Designing a nanobody against ribosome-binding factor A

The target is ribosome-binding factor A from Lentisphaerota: MAFAPDRIARVNEILKREIAAILEKENISRENTLISITKVQCSSCLKNATVYVSVYGGGPDAEDEVIQLLESKRALIQKRIAKTIVLKYTPVLRFTADRNLEEGDRVLNILRELEEEK

The starting nanobody, with both chains numbered sequentially: QVKLEESGGGLVQAGGSLRLSCAASGSTLSILFTGWFRQAPGKEREFVADIVGKTGRTYYADSVKGRFTIYRDNYKNTVYLQMNSLKPEDTAVYYCNADDWPAGQDYWGQGTQVTVSS

The two are predicted to dock like this:
């Protein structure tokens, strides 16, 4: 059954926040690496969700290693989502890199601006 | 049936603040989410903020996080959106939405115009 776009958008934002919180609470991280959940896109039936991940720092292999780490934790993350969110089905998650360079540039510009204001 | 009445929109200069109100009446006990969407001219309606009735947990679109705050007054059965540091890109018709998830039914207000001038 396909859900209305507004309901899917609501669920996307809920999942984005809750997944980010789970990563922090479960200490799912990589040394010298900033892991950010930038976007979630659920399927129209809400049974699957693509989680877009931005990786900053950590060297040339960091992005692939973060994606592998998150995939290895999929079951744990899905279990925590099921406890937190009242959904009929917990979406099956798939993690992918967010290749939006504009978002990365924004983060760097904000950090630079904060440093200059000191 | 649930009826939603929005108020609080208007014209404001950039950097200013507005508080939107969404007063609910009718059979509201089953409502799980109450929140705000907005639609700018020529754009699709987008999620802004949400509050969960049972837990009070809040969710925000990235574009408004840190500037907007959603909260509920249980005595008045009203949800508020406090909008600070307003930007011209916040200009839109703002819609209140109450979602009877998982029953699959939701309710919309009539919309209130917010215009932010530079």
């Amino acid at each position: 059954m396909a859900f209305a776009p507004d309901r899917i958008a609501r669920v996307n934002e809920i999942l984005k926040r809750e997944i980010a919180a789970i990563l922090e609470k479960e200490n799912i991280s990589r040394e010298n690496t900033l892991i950010s959940i930038t976007k979630v896109q659920c399927s129209s039936c809400l049974k699957n969700a693509t989680v877009y991940v931005s990786v900053y720092g950590g060297g040339p292999d960091a992005e692939d290693e973060v994606i592998q780490l998150l995939e290895s934790k999929r079951a744990l993350i899905q279990k925590r989502i099921a406890k937190t969110i009242v959904l009929k089905y917990t979406p099956v998650l798939r993690f992918t890199a967010d290749r939006n360079l504009e978002e990365g540039d924004r983060v760097l510009n904000i950090l630079r601006e904060l440093e200059e204001e000191k | 049936q649930v009826k939603l009445e929005e108020s609080g929109g208007g014209l404001v200069q950039a950097g200013g603040s507005l508080r939107l109100s969404c007063a609910a009446s009718g059979s509201t006990l089953s409502i799980l989410f109450t929140g705000w969407f907005r639609q700018a001219p020529g754009k699709e309606r987008e999620f802004v903020a949400d509050i969960v009735g049972k837990t009070g947990r809040t969710y925000y679109a990235d574009s408004v996080k840190g500037r907007f705050t959603i909260y509920r007054d249980n005595y008045k059965n009203t949800v508020y959106l406090q909008m600070n540091s307003l930007k011209p890109e916040d200009t839109a018709v703002y819609y209140c939405n109450a979602d009877d998830w998982p029953a699959g039914q939701d309710y919309w207000g009539q919309g209130t115009q917010v215009t932010v001038s530079s």

All structures and binding outcomes here come from computation, and none has been measured.

1. In the starting design, our first parent, framework-adjacent G35 grazes target R10, CDR3 residue N97 hydrogen-bonds to that arginine, and CDR2 residue Y59 lies against target I14, R17 and E18, hydrogen-bonding to E18. How does G35N+Y59T+N97D compare? Prediction: Affinity is much lower, and the mutant cannot be placed reliably on the target. Threonine probably cannot span the surface that tyrosine covers, though any of the substitutions could be responsible.

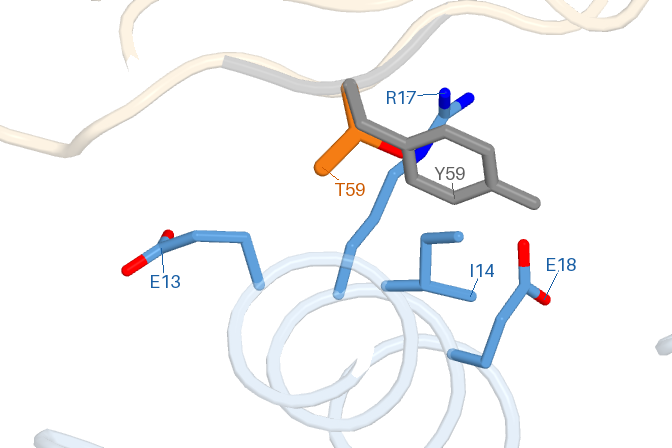
Y59T laid onto the parent's pose beside target I14, R17 and E18, with the old side chain gray, the new one orange and target residues blue. Only one of the repeated predictions is pictured each time, with dashes for its possible hydrogen bonds; the text goes by what most predictions agree on, which may be fewer bonds.

2. What does L32I+F33L+G35E+Q105Y do? In CDR1, L32 brushes target V86, F33 rests against target R10 and I14, and G35 grazes R10; CDR3 residue Q105 just reaches target R7. Prediction: The mutant binds more weakly, with an uncertain pose. Losing the ring at 33 or crowding position 35 may contribute.

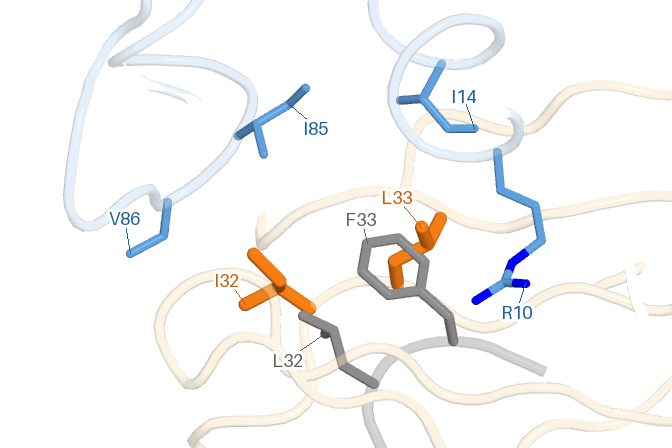
F33L and L32I with target R10, I14, I85 and V86.

3. CDR3 residue W101 nestles among target F3, R7, L46 and L87 and hydrogen-bonds to the V86 backbone. The backbones of T58 and G104 hydrogen-bond to target R17 and R7 respectively, and T34 skims target R10. What follows from T34I+T58N+W101Q+G104S? Prediction: Affinity is lower, and no dependable pose emerges. Polar glutamine is plausibly a poor filler for the largely hydrophobic site around 101.

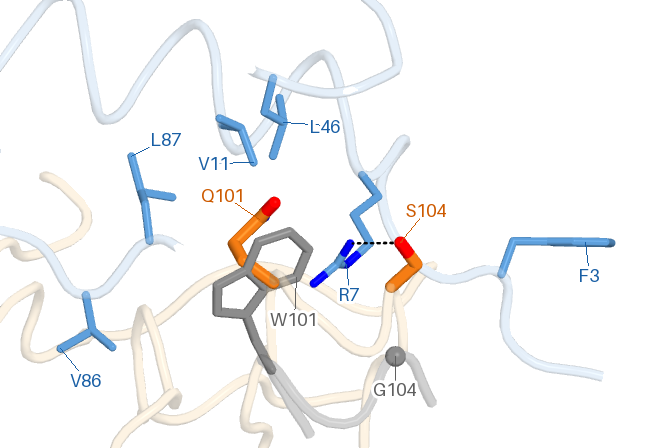
W101Q and G104S with target F3, R7, L46, V86 and L87.

4. How does F33W+R57H+G104Q fare? F33 covers target R10 and I14, CDR2 residue R57 forms a salt bridge with target E18, and the G104 backbone binds target R7. Prediction: Binding is far weaker, and the pose is unresolved. Histidine, shorter and mostly neutral, would probably forfeit the salt bridge, though the other substitutions may also cost something.

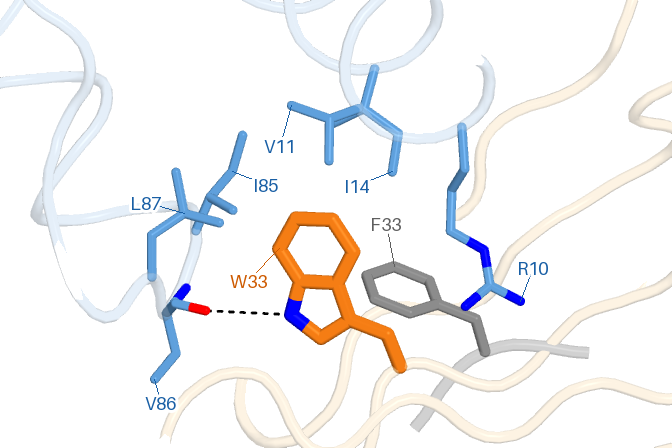
F33W with target R10, I14 and V86.

5. Salt bridges link binder D50 to target R10, R57 to target E18, and D99 to target R7 and R10. What is the effect of D50E+R57K+D99T? Prediction: Affinity falls steeply, leaving no trustworthy pose. Threonine removes a negative charge facing the target's arginines, while the other substitutions keep their charges but alter their reach. Either kind of change could disrupt the pairing.

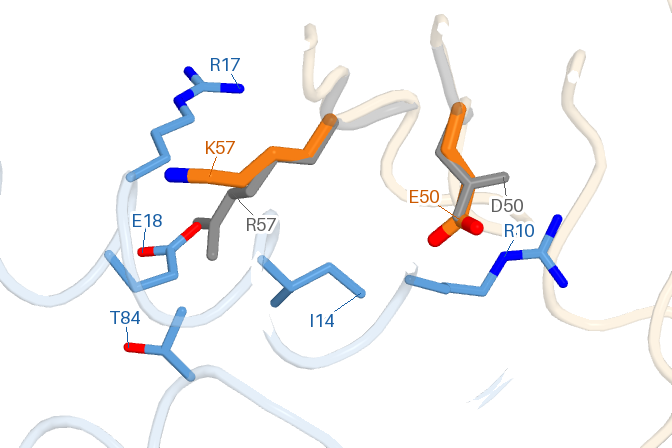
R57K and D50E laid onto the parent's pose, with target R10, R17 and E18.

6. L32 makes only slight contact with target V86. What happens with L32D alone? Prediction: The mutant binds much more weakly and has no convincing pose. So light a contact does not explain so large a loss; the CDR1 loop itself may be disturbed in this parent.

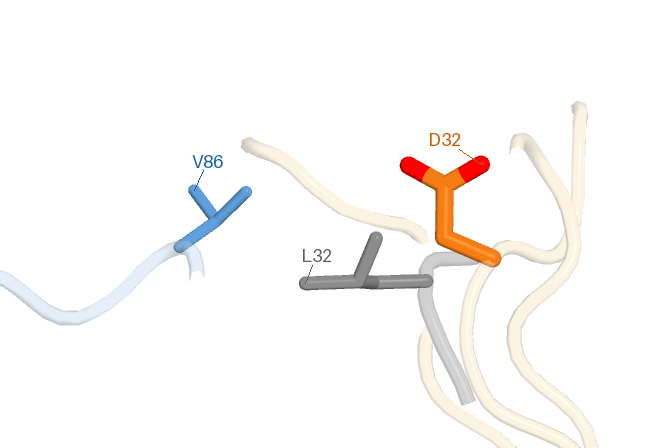
L32D laid onto the parent's pose, beside target V86.

7. How does T34M+W101F+Q105E compare? T34 and Q105 sit at the fringes of target R10 and R7 respectively, while W101 fills the site lined by target F3, R7, L46 and L87 and bonds to the V86 backbone. Prediction: Affinity is much lower. Without a reliable pose or separate substitutions, the cause remains open, and the starting design is still the parent.

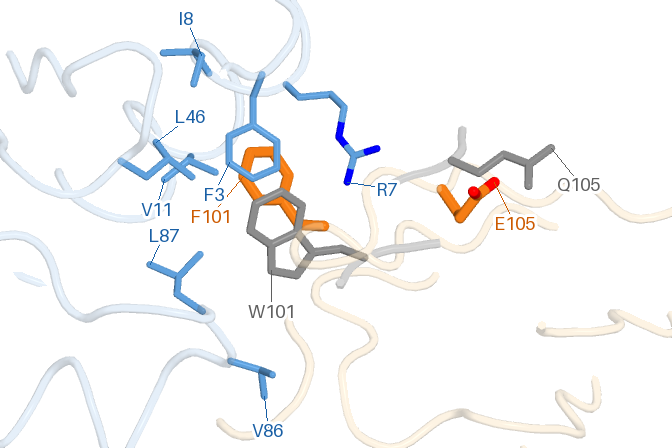
W101F and Q105E with target F3, R7, L46, V86 and L87.

8. L32 brushes target V86, F33 lies against target R10 and I14, and the G104 backbone bonds to target R7. What does L32D+F33Y+G104D do? Prediction: The mutant binds more tightly and becomes the parent. Y33 keeps the ring's contacts, adds V86 and hydrogen-bonds to its backbone, while W101 loses its own bond there. D104 forms a salt bridge with R7, and D32 still only brushes V86. Since L32D alone was unfavorable, the gain probably involves Y33, D104 or both.

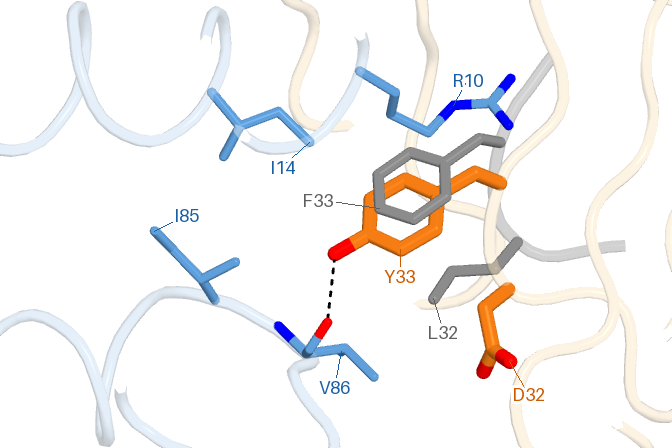
F33Y and L32D with target R10, I14, I85 and V86.

9. In CDR3, D99 pairs with target R7 and R10. What comes of D99N? Prediction: Affinity drops sharply, and the pose becomes uncertain. Asparagine has nearly the shape of aspartate but no charge, which suggests that the charge is what counts here.

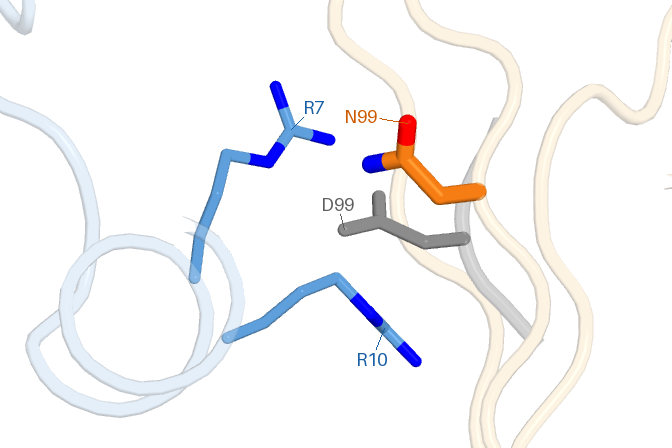
D99N with target R7 and R10.

10. W101 now sits against target R7, V11, L46 and L87. How does W101F fare on its own? Prediction: Affinity is higher, and the substitution is carried forward. F101 keeps R7, V11 and L87 but leaves L46, and binder D104 gains contact with target F3. With Y33 bonding to the V86 backbone, tryptophan's ring NH may be dispensable and a smaller ring may fit better. Mutant 7 also contained F101, but with other substitutions and a different parent.

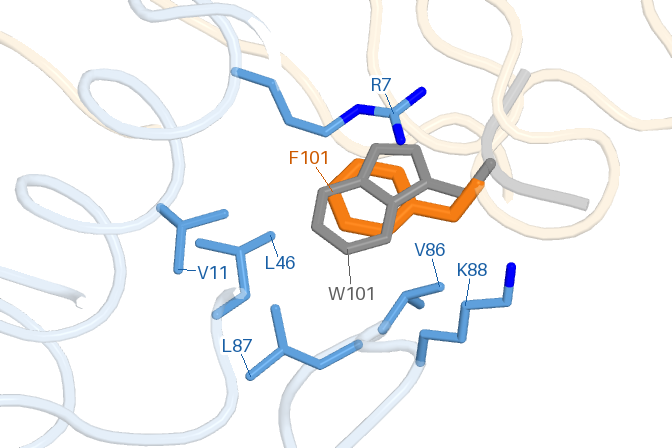
W101F with target R7, V11, L46 and L87.

11. CDR1 residue T34 only skims target R10. What is the result of T34V? Prediction: Binding is far weaker. V34 skims R10 just as before, while F101 picks up target L46 and D104 loses target F3. These small changes hardly explain the loss. Valine matches threonine in shape, so the hydroxyl may support the nanobody's own structure.

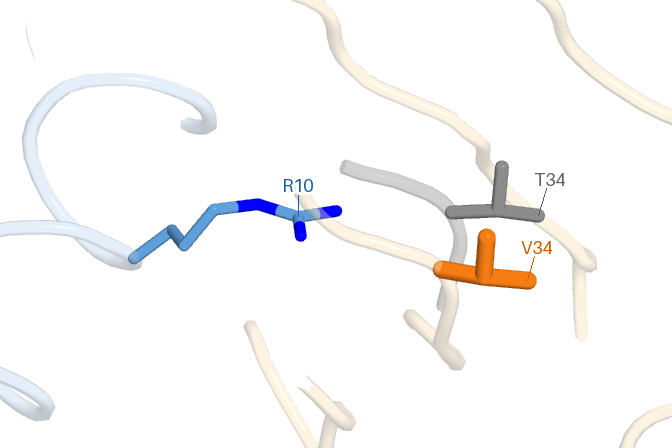
T34V beside target R10.

12. T28 in CDR1 and V52 and G53 in CDR2 have no lasting contact with the target, and Q105 just reaches target R7. What does T28I+V52L+G53W+Q105L do? Prediction: This mutant binds more tightly and is the next parent. L52 lightly touches target T84, I85 and V86, L105 still grazes R7, and I28 and W53 stay clear. Leucine's extra reach at 52 may help, but the contacts do not single out a cause.

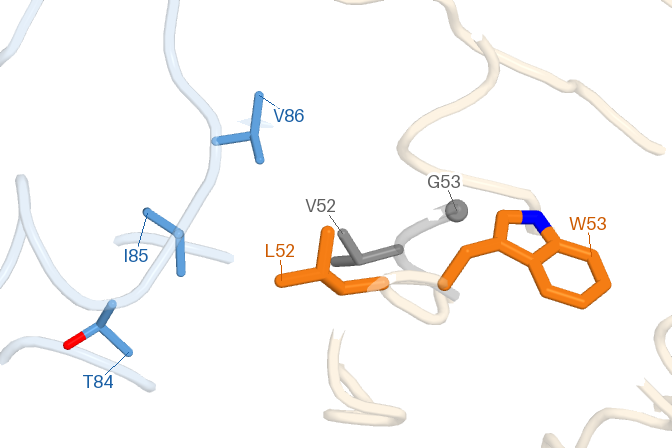
V52L and G53W with target T84, I85 and V86.

13. D32 now rests on target V86. R57 pairs with target E18, touches T84 and lies near the like-charged R17, and D99 bridges target R7 and R10. How does D32F+R57D+D99Q compare? Prediction: Affinity is far lower, with no credible pose. D57 would face E18 with the same charge, and neutral Q99 probably repeats the problem of D99N.

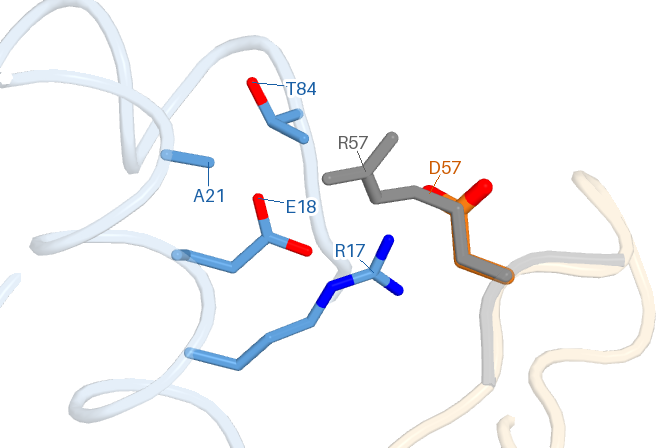
R57D laid onto the parent's pose, with target R17, E18 and T84.

14. Y33 contacts target R10, I14 and V86 and hydrogen-bonds to the V86 backbone. What follows from Y33I? Prediction: The mutant binds much more weakly. I33 only grazes R10 and I14 and no longer reaches V86. Binder F47 also loses R10, and D104 loses a salt bridge with target K88. A hydrophobic side chain alone seems insufficient without tyrosine's length and hydroxyl.

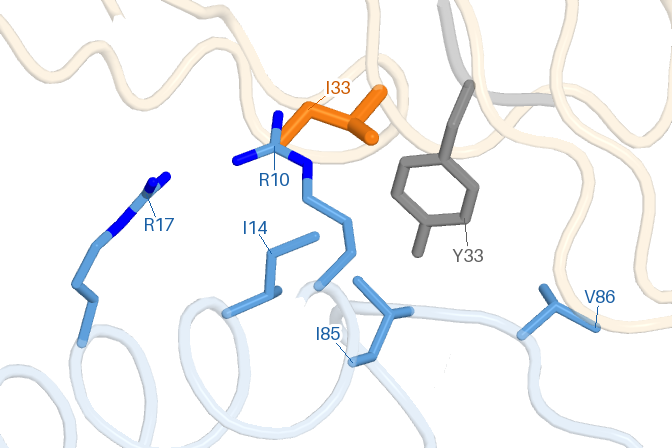
Y33I with target R10, I14 and V86.

15. What is the effect of R57S, where the arginine pairs with target E18, touches T84 and sits near R17? Prediction: Affinity is much lower. S57 scarcely reaches E18, and the pose shifts. Binder D50 now pairs with target R17, L52 meets E18 and K54 meets V86, but D32 leaves V86 and Y33 loses R10 and its hydrogen bond. The long, positive side chain appears to hold the nanobody in register, despite the nearby like charge.

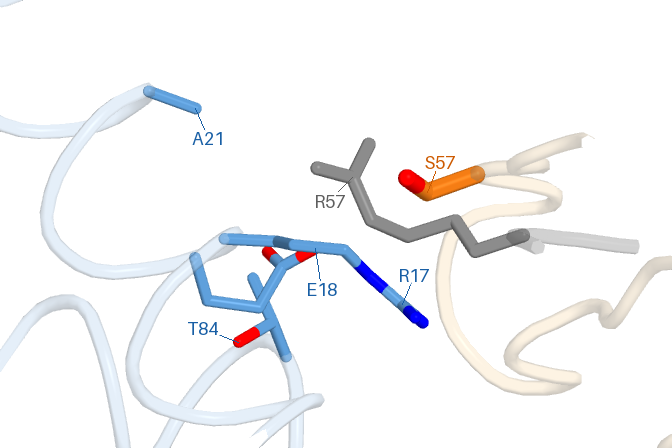
R57S with target R17, E18 and T84.

16. How does D99G fare, given the salt bridges from D99 to target R7 and R10? Prediction: Binding weakens greatly. G99 makes no stable target contact. Y33 hydrogen-bonds to R7 instead of the V86 backbone and leaves I14, D32 leaves V86, and F101 gains target R10 and I85. The rearrangement apparently cannot replace the missing charge.

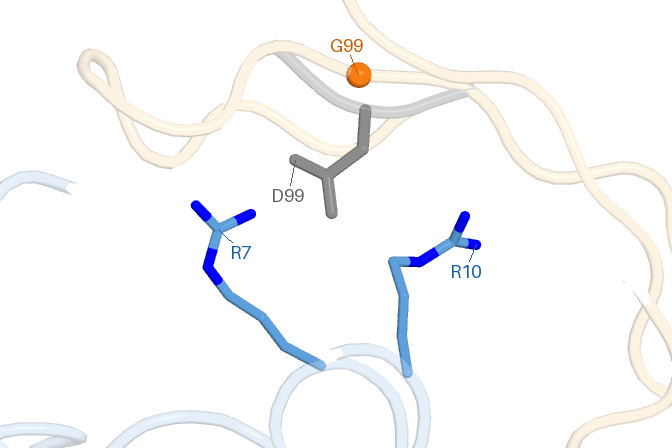
D99G with target R7 and R10.

17. D32 lies against target V86. What does D32N do? Prediction: Affinity is higher, and this mutant becomes the parent. N32 keeps the V86 contact, R57 settles against target E18, and F101 gains target R10 as Y33 loses it. A neutral amide probably costs less than a charge to place beside a hydrophobic valine.

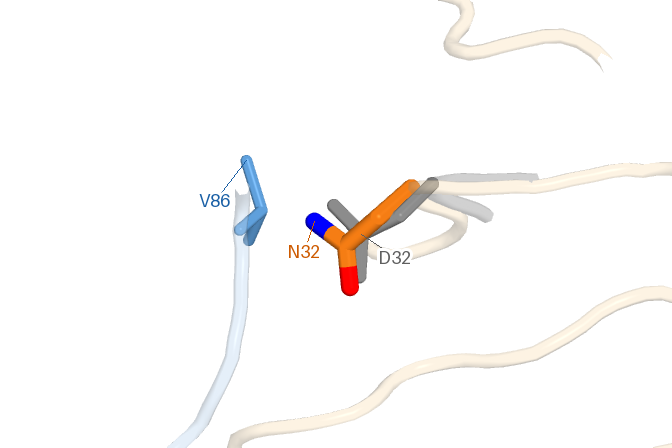
D32N beside target V86.

18. CDR2 residue D50 lies against target R10 and forms a salt bridge with it. What happens with D50P? Prediction: The mutant binds far more weakly, and its placement is uncertain. Proline removes the charge and may also distort the nanobody's strand, so either effect could be responsible.

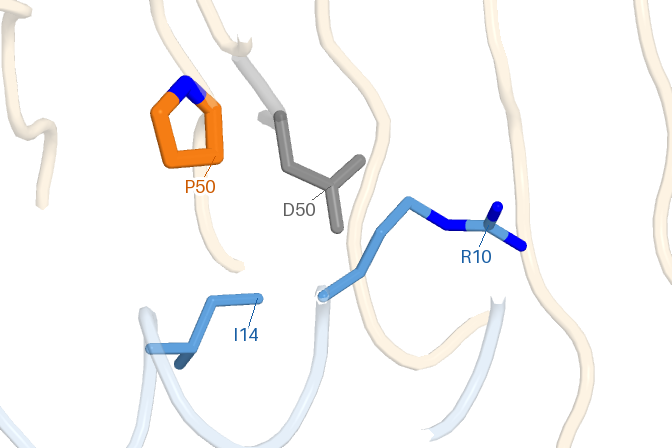
D50P with target R10 and I14.

19. Y33 contacts target I14 and V86 and bonds to the V86 backbone, T34 skims target R10, G56 has no persistent target contact, and CDR3 residue P102 rests on V86. How does Y33V+T34V+G56N+P102R compare? Prediction: Affinity is much lower, and the pose shifts. V33 only grazes R10 and I14, and V34 and N56 make no steady contact. R102 reaches target V86, L87 and K88, and N32 bonds to the V86 backbone, but framework residues F37 and R45 lose target D6 and F47 loses R10. The earlier results for Y33I and T34V make positions 33 and 34 likely contributors.

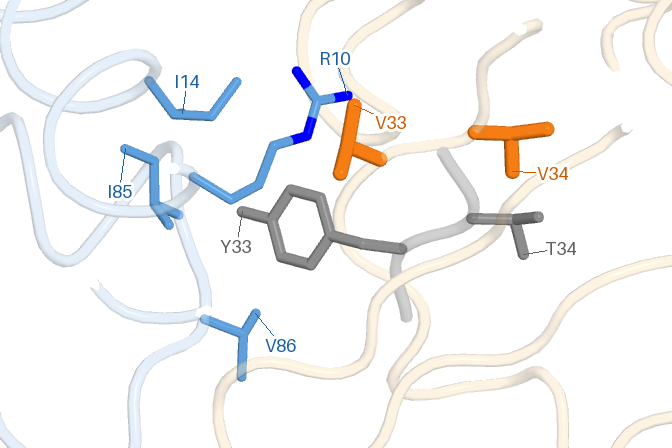
Y33V and T34V with target R10, I14 and V86.

The best design overall is mutant 17, which differs from the start by T28I+L32N+F33Y+V52L+G53W+W101F+G104D+Q105L. It is predicted to bind far more tightly, with a confidently modelled interface.

Its sequence is: QVKLEESGGGLVQAGGSLRLSCAASGSILSINYTGWFRQAPGKEREFVADILWKTGRTYYADSVKGRFTIYRDNYKNTVYLQMNSLKPEDTAVYYCNADDFPADLDYWGQGTQVTVSS

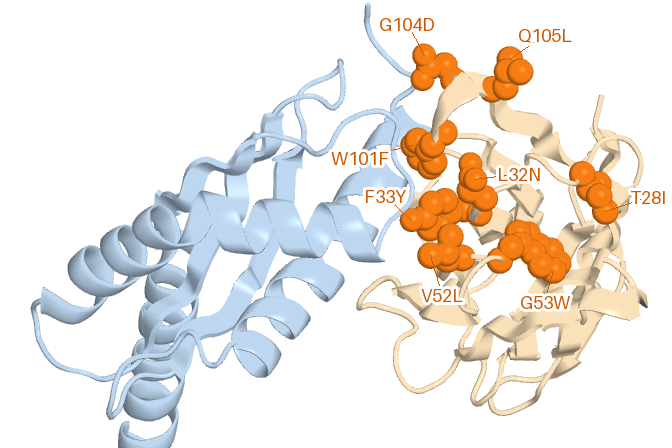
The final complex, with the target pale blue, the binder pale orange and the side chains that differ from the start as orange spheres.

What does this target want from a binder? The predictions favor charges that complement its helical face: aspartate at binder position 99 for target R7 and R10, aspartate at 50 for R10, and arginine at 57 for E18. Salt bridges from binder R45, D62 and D104 to target D6, K16 and K88 respectively extend this pattern, though their individual value is untested.

They also favor aromatic rings on the hydrophobic surface alongside. Tyrosine at 33 covers target I14 and bonds to the V86 backbone, and phenylalanine at 101 sits among target R7, R10, V11 and L87. Binder Y59 lies across target I14, R17 and E18, while framework residues F37, F47 and W108 cover the stretch around D6, R10 and E13. Beside target V86, neutral asparagine at 32 is preferred to aspartate.

The changes to avoid, according to the predictions, are removing the charge at 99 or 57, proline at 50, a branched aliphatic residue at 33, and valine in place of T34, a residue that seems to matter despite its slight contact with the target.